The antibody in these designs covers a patch of the antibiotic biosynthesis monooxygenase from Pseudomonas where helices, a strand and nearby loops present a mix of hydrophobic and polar side chains.

Target: MNTYALEKVVLIHTRECFSWTCARLMQESVAQLENAIGCMRCQLETVEPRVGHWAIHCAWNSIDAMRASLEHVFQPAFDALIAQDALLSIQVCEANSAGAAHGVR

Starting antibody Fv: VH: EVQLVESGGGLVQPGGSLRLSCAASGFTDDLDLMNWVRQAPGKGLEWVGQIIEILVRTTTHYAESVKGRFTISRDDSKNSLYLQMNSLKTEDTAVYYCARRAFDPERTFYWGQGTTVTVSS VL: DIVMTQTPLSLSVTPGQPASISCKSSQSVVTEDGSTLLNWVLQKPGQSPQRLIYEVSKRDSGVPDRFSGSGSGTDFTLKISRVEAEDVGVYYCMQTLKGLTFGQGTKLEIK

Folding the sequences together gives this model.
């Protein structure tokens, strides 16, 4: 692990009625990132026990790789959710602060 | 609590420009949806455009009647929404409202009190 | 573009009597999950607009229960069971799925 990772958690809260649509969009986003240059890791998590709460844990090897992922992968997915008015909130957190902001632990 | 206050209205000649401001409290940096809505004297409400700020992108949409002439922008450091109006026409005469649609379960709408723009020779 | 059409454009109502306003959208205002983004807005004389009803039939906080909304598909109705003097103003239906689109407005007056 000589490459230092930029680690972020993307916290997503959707309306409960969009839970499986959000899951599909987020799974597609993670699949794209698995092949993205500079994305070292990307993992989707449903935050239990609350339906409609998601966390995506990502690590990039550069700021440019992270920026590209946010712009070309995450942004289109969130644009789709906004078009259907499915979002309640999004938050991009540093990995070490995600538990406190999310209230998980 | 969200509060919206419009300013910058006034009298301007056709072809002129004005910039309207909407001072808002309670903005979030990650997700926001703001609108401009206008009302000509004695007429109904007409949507002008919206700005959506999400993640790394700001997206704007405009009514066809103002596209190319009006620009919506936002300044987070001043908690302000702007409407830059160029090439004004007499039919742009109206009270202009900013309106925020919250991303809560109720989709709550907040309206400002309006600012008046008069376009006349 | 979604066009919202209201009828009637003007109502004159005796206090205590009911009123009914119709709204038709030119296309669906329903999200993929089945939420119908149809709203009713009131603008009282000299005031900013205020929302009364969201998602067809849900009243905003503080809205009296004499206001009710209904509808399905592209046809929607706002009813006031007993009109009061404070209900005077212009009523708009408004969709929020694609931008905002307003109906023409229905002016309610007390006769």
């Amino acid at each position: 692990m000589n490459t230092y990772a930029l680690e972020k958690v993307v916290l997503i809260h959707t309306r409960e009625c969009f839970s499986w649509t959000c899951a599909r969009l987020m799974q597609e986003s993670v699949a794209q990132l698995e092949n993205a240059i500079g994305c070292m890791r990307c993992q989707l998590e449903t935050v239990e026990p609350r339906v409609g709460h998601w966390a995506i844990h990502c690590a990039w090897n550069s700021i440019d790789a992270m920026r590209a992922s946010l712009e070309h992968v995450f942004q289109p997915a969130f644009d789709a959710l906004i078009a259907q008015d499915a979002l309640l909130s999004i938050q991009v957190c540093e990995a070490n602060s995600a538990g406190a902001a999310h209230g998980v632990r | 609590e969200v509060q919206l206050v419009e300013s910058g209205g006034g009298l301007v000649q056709p072809g002129g420009s004005l910039r309207l401001s909407c001072a808002a409290s309670g903005f979030t940096d990650d997700l926001d949806l703001m609108n401009w809505v206008r009302q000509a004297p004695g007429k109904g409400l007409e949507w002008v455009g919206q700005i959506i700020e999400i993640l790394v992108r700001t997206t704007t949409h405009y009514a066809e009647s103002v596209k190319g002439r009006f620009t919506i922008s936002r300044d987070d450091s001043k908690n302000s929404l702007y409407l830059q109006m160029n090439s004004l026409k007499t039919e742009d005469t109206a009270v202009y409202y900013c309106a925020r649609r919250a991303f809560d379960p109720e989709r709550t709408f907040y309206w400002g009190q309006g600012t008046t723009v008069t376009v006349s020779s | 573009d979604i066009v919202m059409t209201q009828t009637p454009l003007s109502l004159s109502v005796t206090p205590g009597q009911p009123a009914s306003i119709s709204c038709k959208s030119s296309q669906s205002v329903v999200t993929e999950d089945g939420s119908t983004l149809l709203n009713w807005v009131l603008q009282k004389p000299g005031q900013s607009p205020q929302r009364l009803i969201y998602e067809v039939s849900k009243r905003d906080s503080g809205v009296p229960d004499r206001f009710s909304g209904s509808g399905s598909g592209t046809d929607f109705t706002l009813k006031i069971s007993r009109v009061e003097a404070e209900d005077v103003g212009v009523y708009y239906c408004m969709q929020t799925l694609k931008g905002l689109t307003f109906g023409q407005g229905t002016k309610l007056e007390i006769k």

All structures and binding effects here are computed, with none measured. H: and L: mark the antibody's heavy and light chains, each numbered sequentially, and unprefixed residues belong to the target. Each mutant is compared with the reference, the best design so far.

## Mutant 1

Problem: What do H:I54→A in CDR-H2 and H:R107→D in CDR-H3 do to the starting design?

Solution: They are predicted to be helpful, and this mutant becomes the reference. Alanine gives up packing against F78 and I82 but keeps its backbone hydrogen bond to Q75. Position H:107 loses its salt bridge to D85 but escapes the like charge of R15, while H:D30 gains contact with I90. Neither mutation can be credited separately.

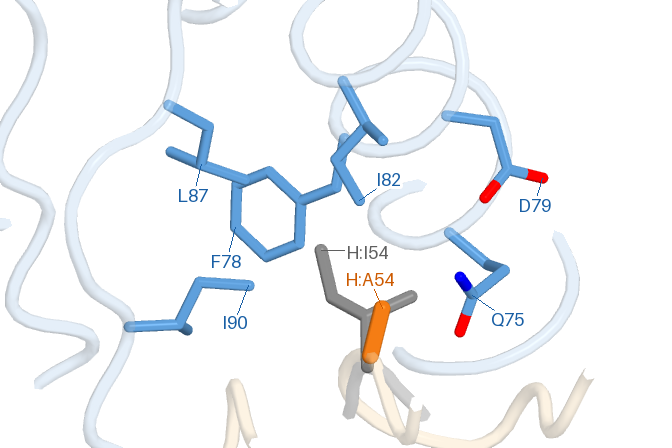
H:I54→A near Q75, F78 and I82, with the old side chain gray, the new one orange and target residues blue. Each close-up shows one of several predicted models, with close polar atoms joined by dashes; the text follows the consensus of the predictions, so the two can differ.

## Mutant 2

Problem: How do H:R57→K (CDR-H2), H:D104→N (CDR-H3) and L:E55→R (CDR-L2) fare?

Solution: The trio is predicted to be harmful. Lysine preserves the links to Q75 and D79, and asparagine still touches L88. The new arginine bonds with D85 but brings positive charge against R15, a repulsion that may outweigh the gain.

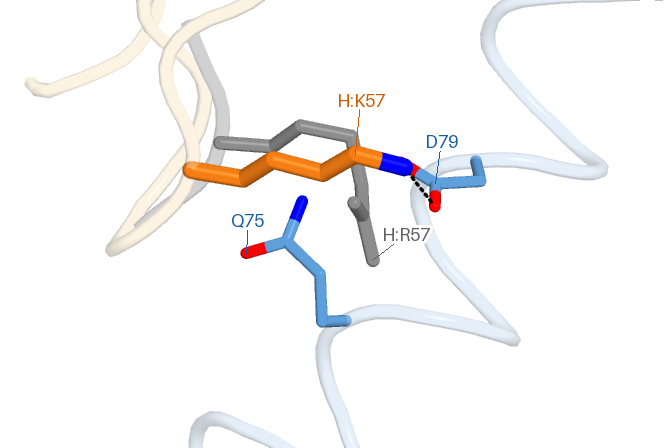
H:R57→K beside Q75 and D79.

## Mutant 3

Problem: What follows from H:D29→S (CDR-H1), H:P105→E (CDR-H3) and L:D33→L (CDR-L1)?

Solution: They are predicted to be harmless but no improvement, so the reference stays. Serine trades contact with S89 for a hydrogen bond to the I90 backbone. Glutamate pairs with R50, where proline only grazed R15 and L88. Leucine leaves C17, keeps F18 and reaches T21 and Q84. The added contacts bring no net advantage.

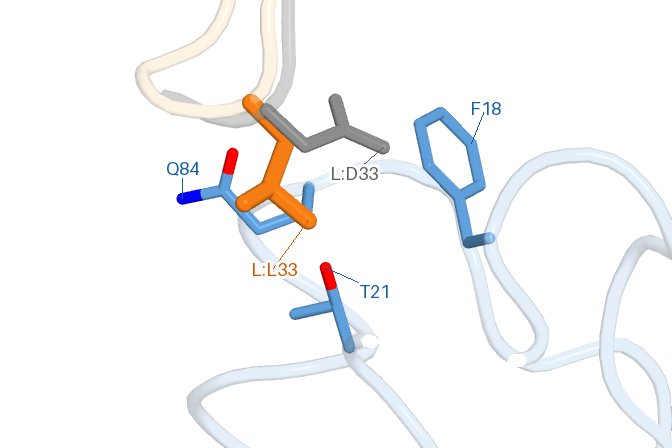
L:D33→L overlaid near F18, T21 and Q84.

## Mutant 4

Problem: What about H:D29→S and L:D33→L alone?

Solution: This pair is predicted to be harmful. Serine again bonds to I90, and leucine again meets F18, T21 and Q84, so the contacts do not explain the decline. Only H:P105→E separates this design from mutant 3, suggesting that glutamate compensates there, perhaps through R50.

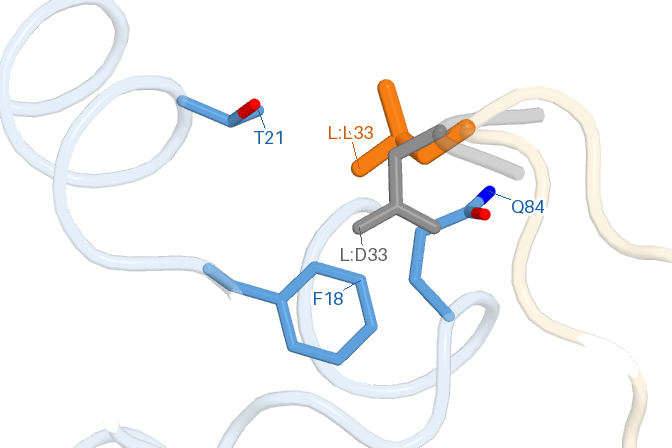
An overlay of L:D33→L with F18, T21 and Q84.

## Mutant 5

Problem: How does CDR-L1 respond to L:D33→Y and L:S35→I?

Solution: The mutations are predicted to be neutral and are not kept. Tyrosine exchanges C17 for Q84 while staying on F18. Isoleucine rests against R15 and F18, where serine hardly reached R15. This edge of the site seems to accept extra bulk without rewarding it.

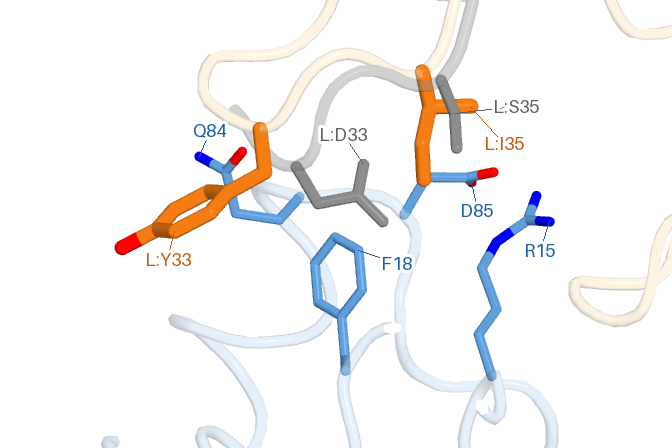
L:D33→Y and L:S35→I overlaid near R15, F18 and Q84.

## Mutant 6

Problem: What happens with H:D29→H and, in CDR-L1, L:L37→E?

Solution: Together they are predicted to be very harmful. In the reference, the aspartate touches S89 and the leucine skims R15. The mutant cannot be placed reliably on the target, leaving the cause unclear.

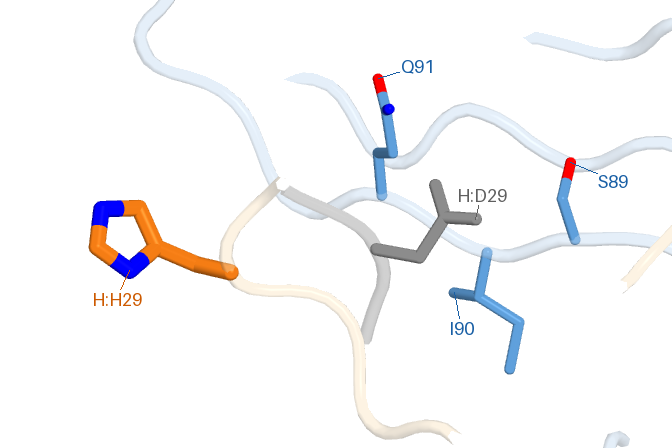
H:D29→H superimposed on the reference pose, near S89, I90 and Q91.

## Mutant 7

Problem: What if H:D29→S accompanies H:V56→I in CDR-H2?

Solution: A strongly harmful effect is predicted. Serine swaps S89 for the I90 backbone. Isoleucine retains the contact with E71 and the backbone bond to Q75 but loses valine's packing against Q75. A larger beta-branched side chain may fit poorly against this helix, though such modest shifts hardly explain the size of the drop.

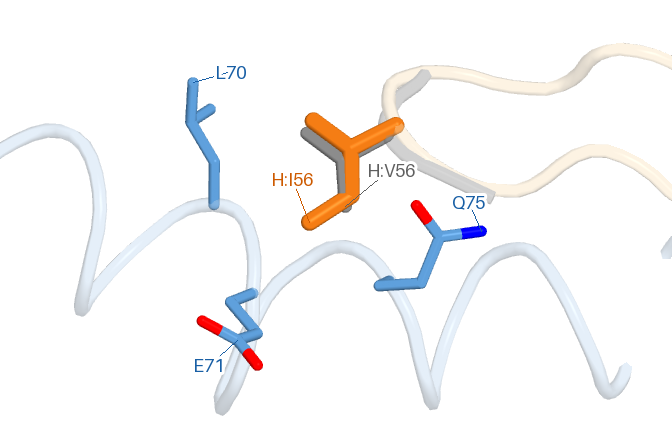
H:V56→I beside L70, E71 and Q75.

## Mutant 8

Problem: How do H:L55→S and H:R57→Q, both in CDR-H2, compare?

Solution: They are predicted to be severely harmful. No trustworthy complex emerges, so any explanation rests on what is removed. Leucine nestles among L70, F74, Q75 and F78, and arginine pairs with D79. Small, polar serine probably cannot fill that space, and neutral glutamine cannot form a salt bridge.

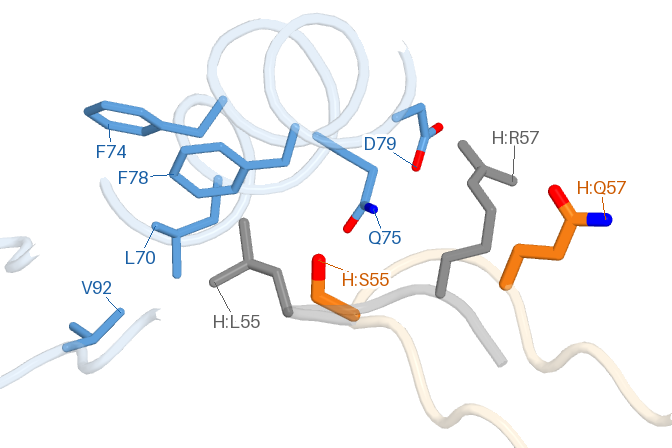
H:L55→S and H:R57→Q superimposed on the reference pose, near L70, F74, F78 and D79.

## Mutant 9

Problem: What results from H:D29→S and L:D33→L with H:D107→R?

Solution: The combination is predicted to be helpful, and all three mutations enter the reference. The restored arginine, unlike aspartate, contacts R15 and forms a salt bridge with D85. Leucine covers F18, T21 and Q84, while H:S29 and H:D30 hold no lasting contacts.

Mutant 4 differs only at H:107, so arginine makes the difference here, probably because pairing with D85 outweighs repulsion from R15. This also hints that H:I54→A drives the gain in mutant 1.

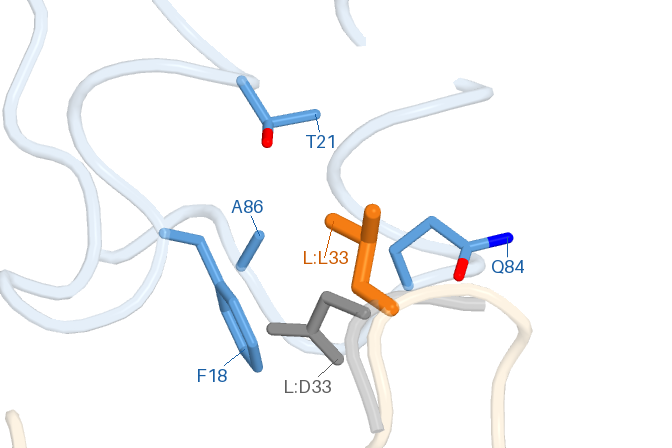
L:D33→L overlaid among F18, T21, Q84 and A86.

## Mutant 10

Problem: What is the effect of H:L55→Y with H:V56→Q?

Solution: A helpful effect is predicted, and both are carried forward. Tyrosine keeps L70 and F78, lets go of F74, Q75 and I90, and reaches V92. Glutamine drops valine's packing against L70 and E71 but retains the backbone bond to Q75, and H:I52 settles against I82. The aromatic ring may span the hydrophobic surface between helix and strand better than leucine does, although its contribution is not isolated.

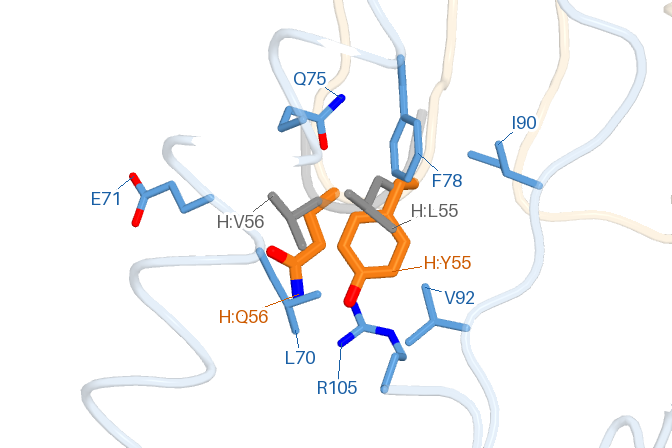
H:L55→Y and H:V56→Q with L70, Q75, F78 and V92.

## Mutant 11

Problem: Where do H:Y55→L and L:S35→V lead?

Solution: The pair is predicted to be highly harmful. Leucine touches F78 and I90 but misses L70 and V92, and H:I52 parts from I82. Valine replaces serine's hydrogen bond to R15 with packing against F18. Losses on either chain could be responsible.

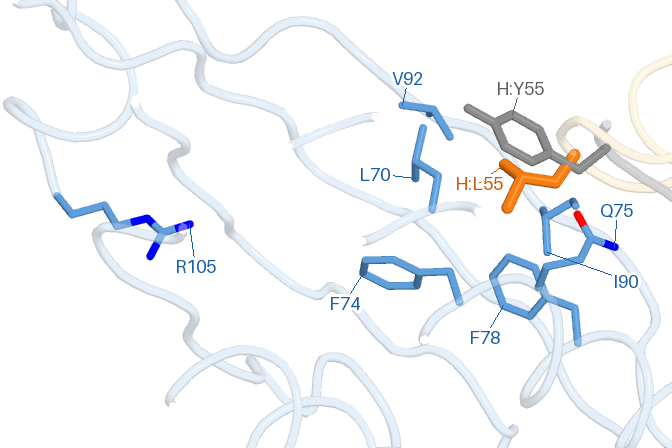
H:Y55→L among L70, F78, I90 and V92.

## Mutant 12

Problem: What comes of H:D30→K, H:I52→F and H:R101→Q, one in each heavy-chain CDR?

Solution: These are predicted to be very harmful, and the model finds no dependable binding arrangement. H:D30 has no stable contact to lose, but phenylalanine may crowd I82 where isoleucine fits, and glutamine removes a charge that pairs with D85.

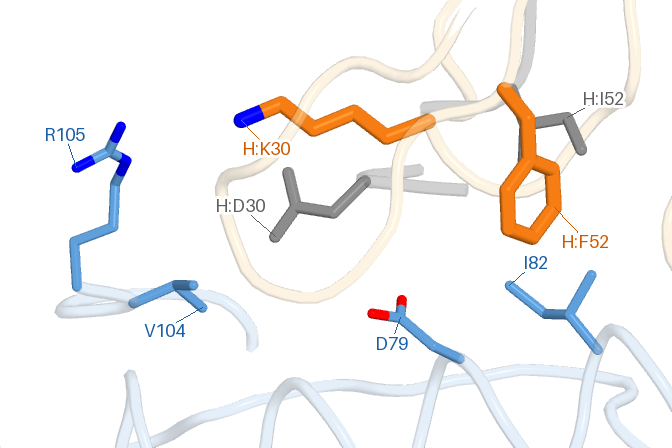
H:I52→F and H:D30→K superimposed on the reference pose, near D79, I82, V104 and R105.

## Mutant 13

Problem: How does H:Y55→L fare alongside H:R107→E and L:L33→M?

Solution: The set is predicted to be strongly harmful. Methionine preserves the contacts with F18, T21 and Q84, which points toward the heavy chain. There, leucine again loses L70 and V92, despite regaining F74, Q75 and I90. Glutamate forfeits the D85 salt bridge and finds no steady partner.

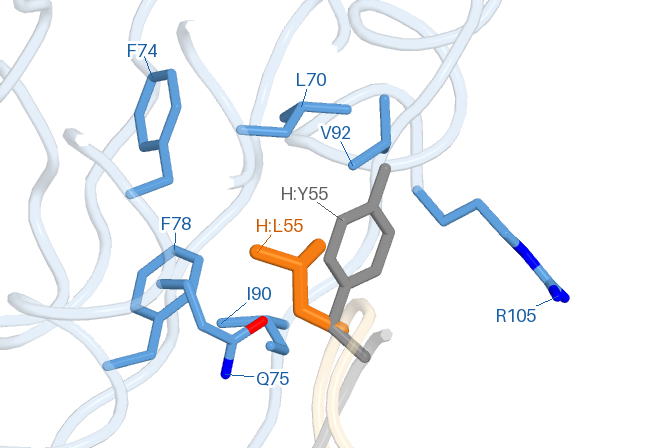
H:Y55→L with L70, F74, F78 and V92.

## Mutant 14

Problem: What do the CDR-L1 mutations L:E32→K and L:L33→Y do?

Solution: Their predicted effect is harmful. Lysine keeps glutamate's contacts with Q84, while tyrosine adds A86 but loses the backbone bond to Q84. R15 also gives up its links to L:S35 and L:E55 and bonds to the CDR-H3 backbone, near the like charge of H:R101. That rearrangement may be the cost.

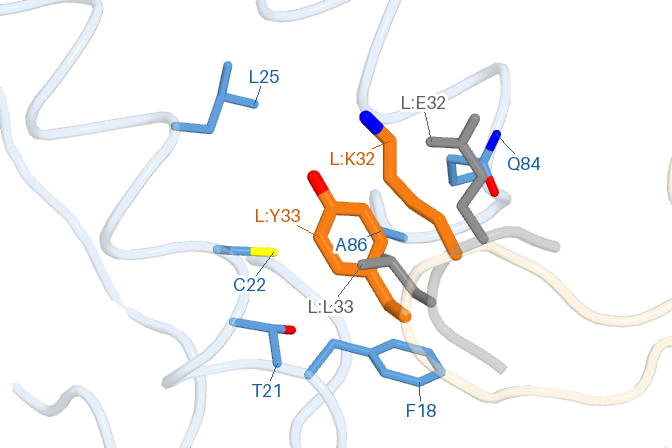
L:L33→Y and L:E32→K near F18, T21, Q84 and A86.

## Mutant 15

Problem: What happens with H:R57→K and L:E32→D?

Solution: The pair is predicted to be harmless, without displacing the reference. Lysine loses the backbone bond to Q75 but still pairs with D79, and aspartate holds Q84 as glutamate does. Conserving both charges appears sufficient here.

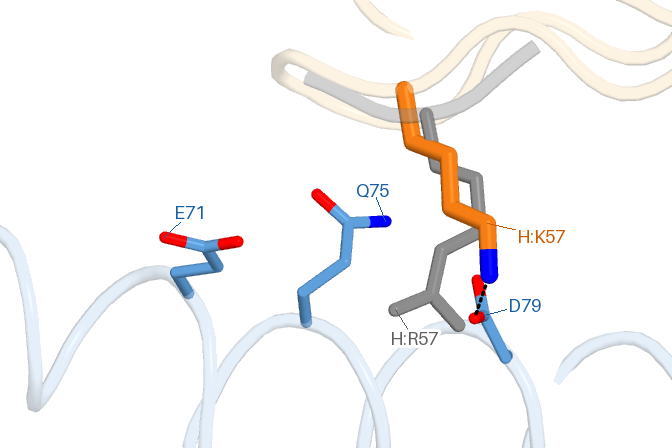
H:R57→K near E71, Q75 and D79.

## What the target favors

Mutant 10 is the best design overall, predicted to bind far better than the start. It carries H:D29→S, H:I54→A, H:L55→Y, H:V56→Q and L:D33→L.

Final sequence: VH: EVQLVESGGGLVQPGGSLRLSCAASGFTSDLDLMNWVRQAPGKGLEWVGQIIEAYQRTTTHYAESVKGRFTISRDDSKNSLYLQMNSLKTEDTAVYYCARRAFDPERTFYWGQGTTVTVSS VL: DIVMTQTPLSLSVTPGQPASISCKSSQSVVTELGSTLLNWVLQKPGQSPQRLIYEVSKRDSGVPDRFSGSGSGTDFTLKISRVEAEDVGVYYCMQTLKGLTFGQGTKLEIK

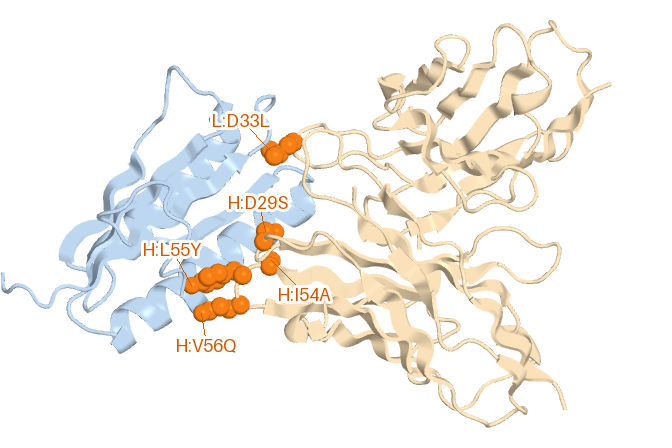
The final complex, with the target pale blue, the binder pale orange and side chains that differ from the start as orange spheres.

The predictions favor a hydrophobic center, with tyrosine at H:55 against L70, F78 and V92, and H:L31, H:I52 and H:F103 around I82. CDR-H2 holds Q75 through its backbone, so small alanine suffices at H:54. Around this center, positive side chains suit the target's acids: arginine or lysine at H:57 for D79, and arginines at H:101 and H:107 for D85. On the light chain, the favored design places leucine at L:33 against F18, T21 and Q84, and offers R15 a serine at L:35 and a glutamate at L:55.

Because the mutations come in groups, the cautions are inferences. The predictions disfavor shrinking H:55, isoleucine at H:56, extra bulk at H:52, removing the partners of D79 or D85, and turning the acids at L:32 or L:55 positive.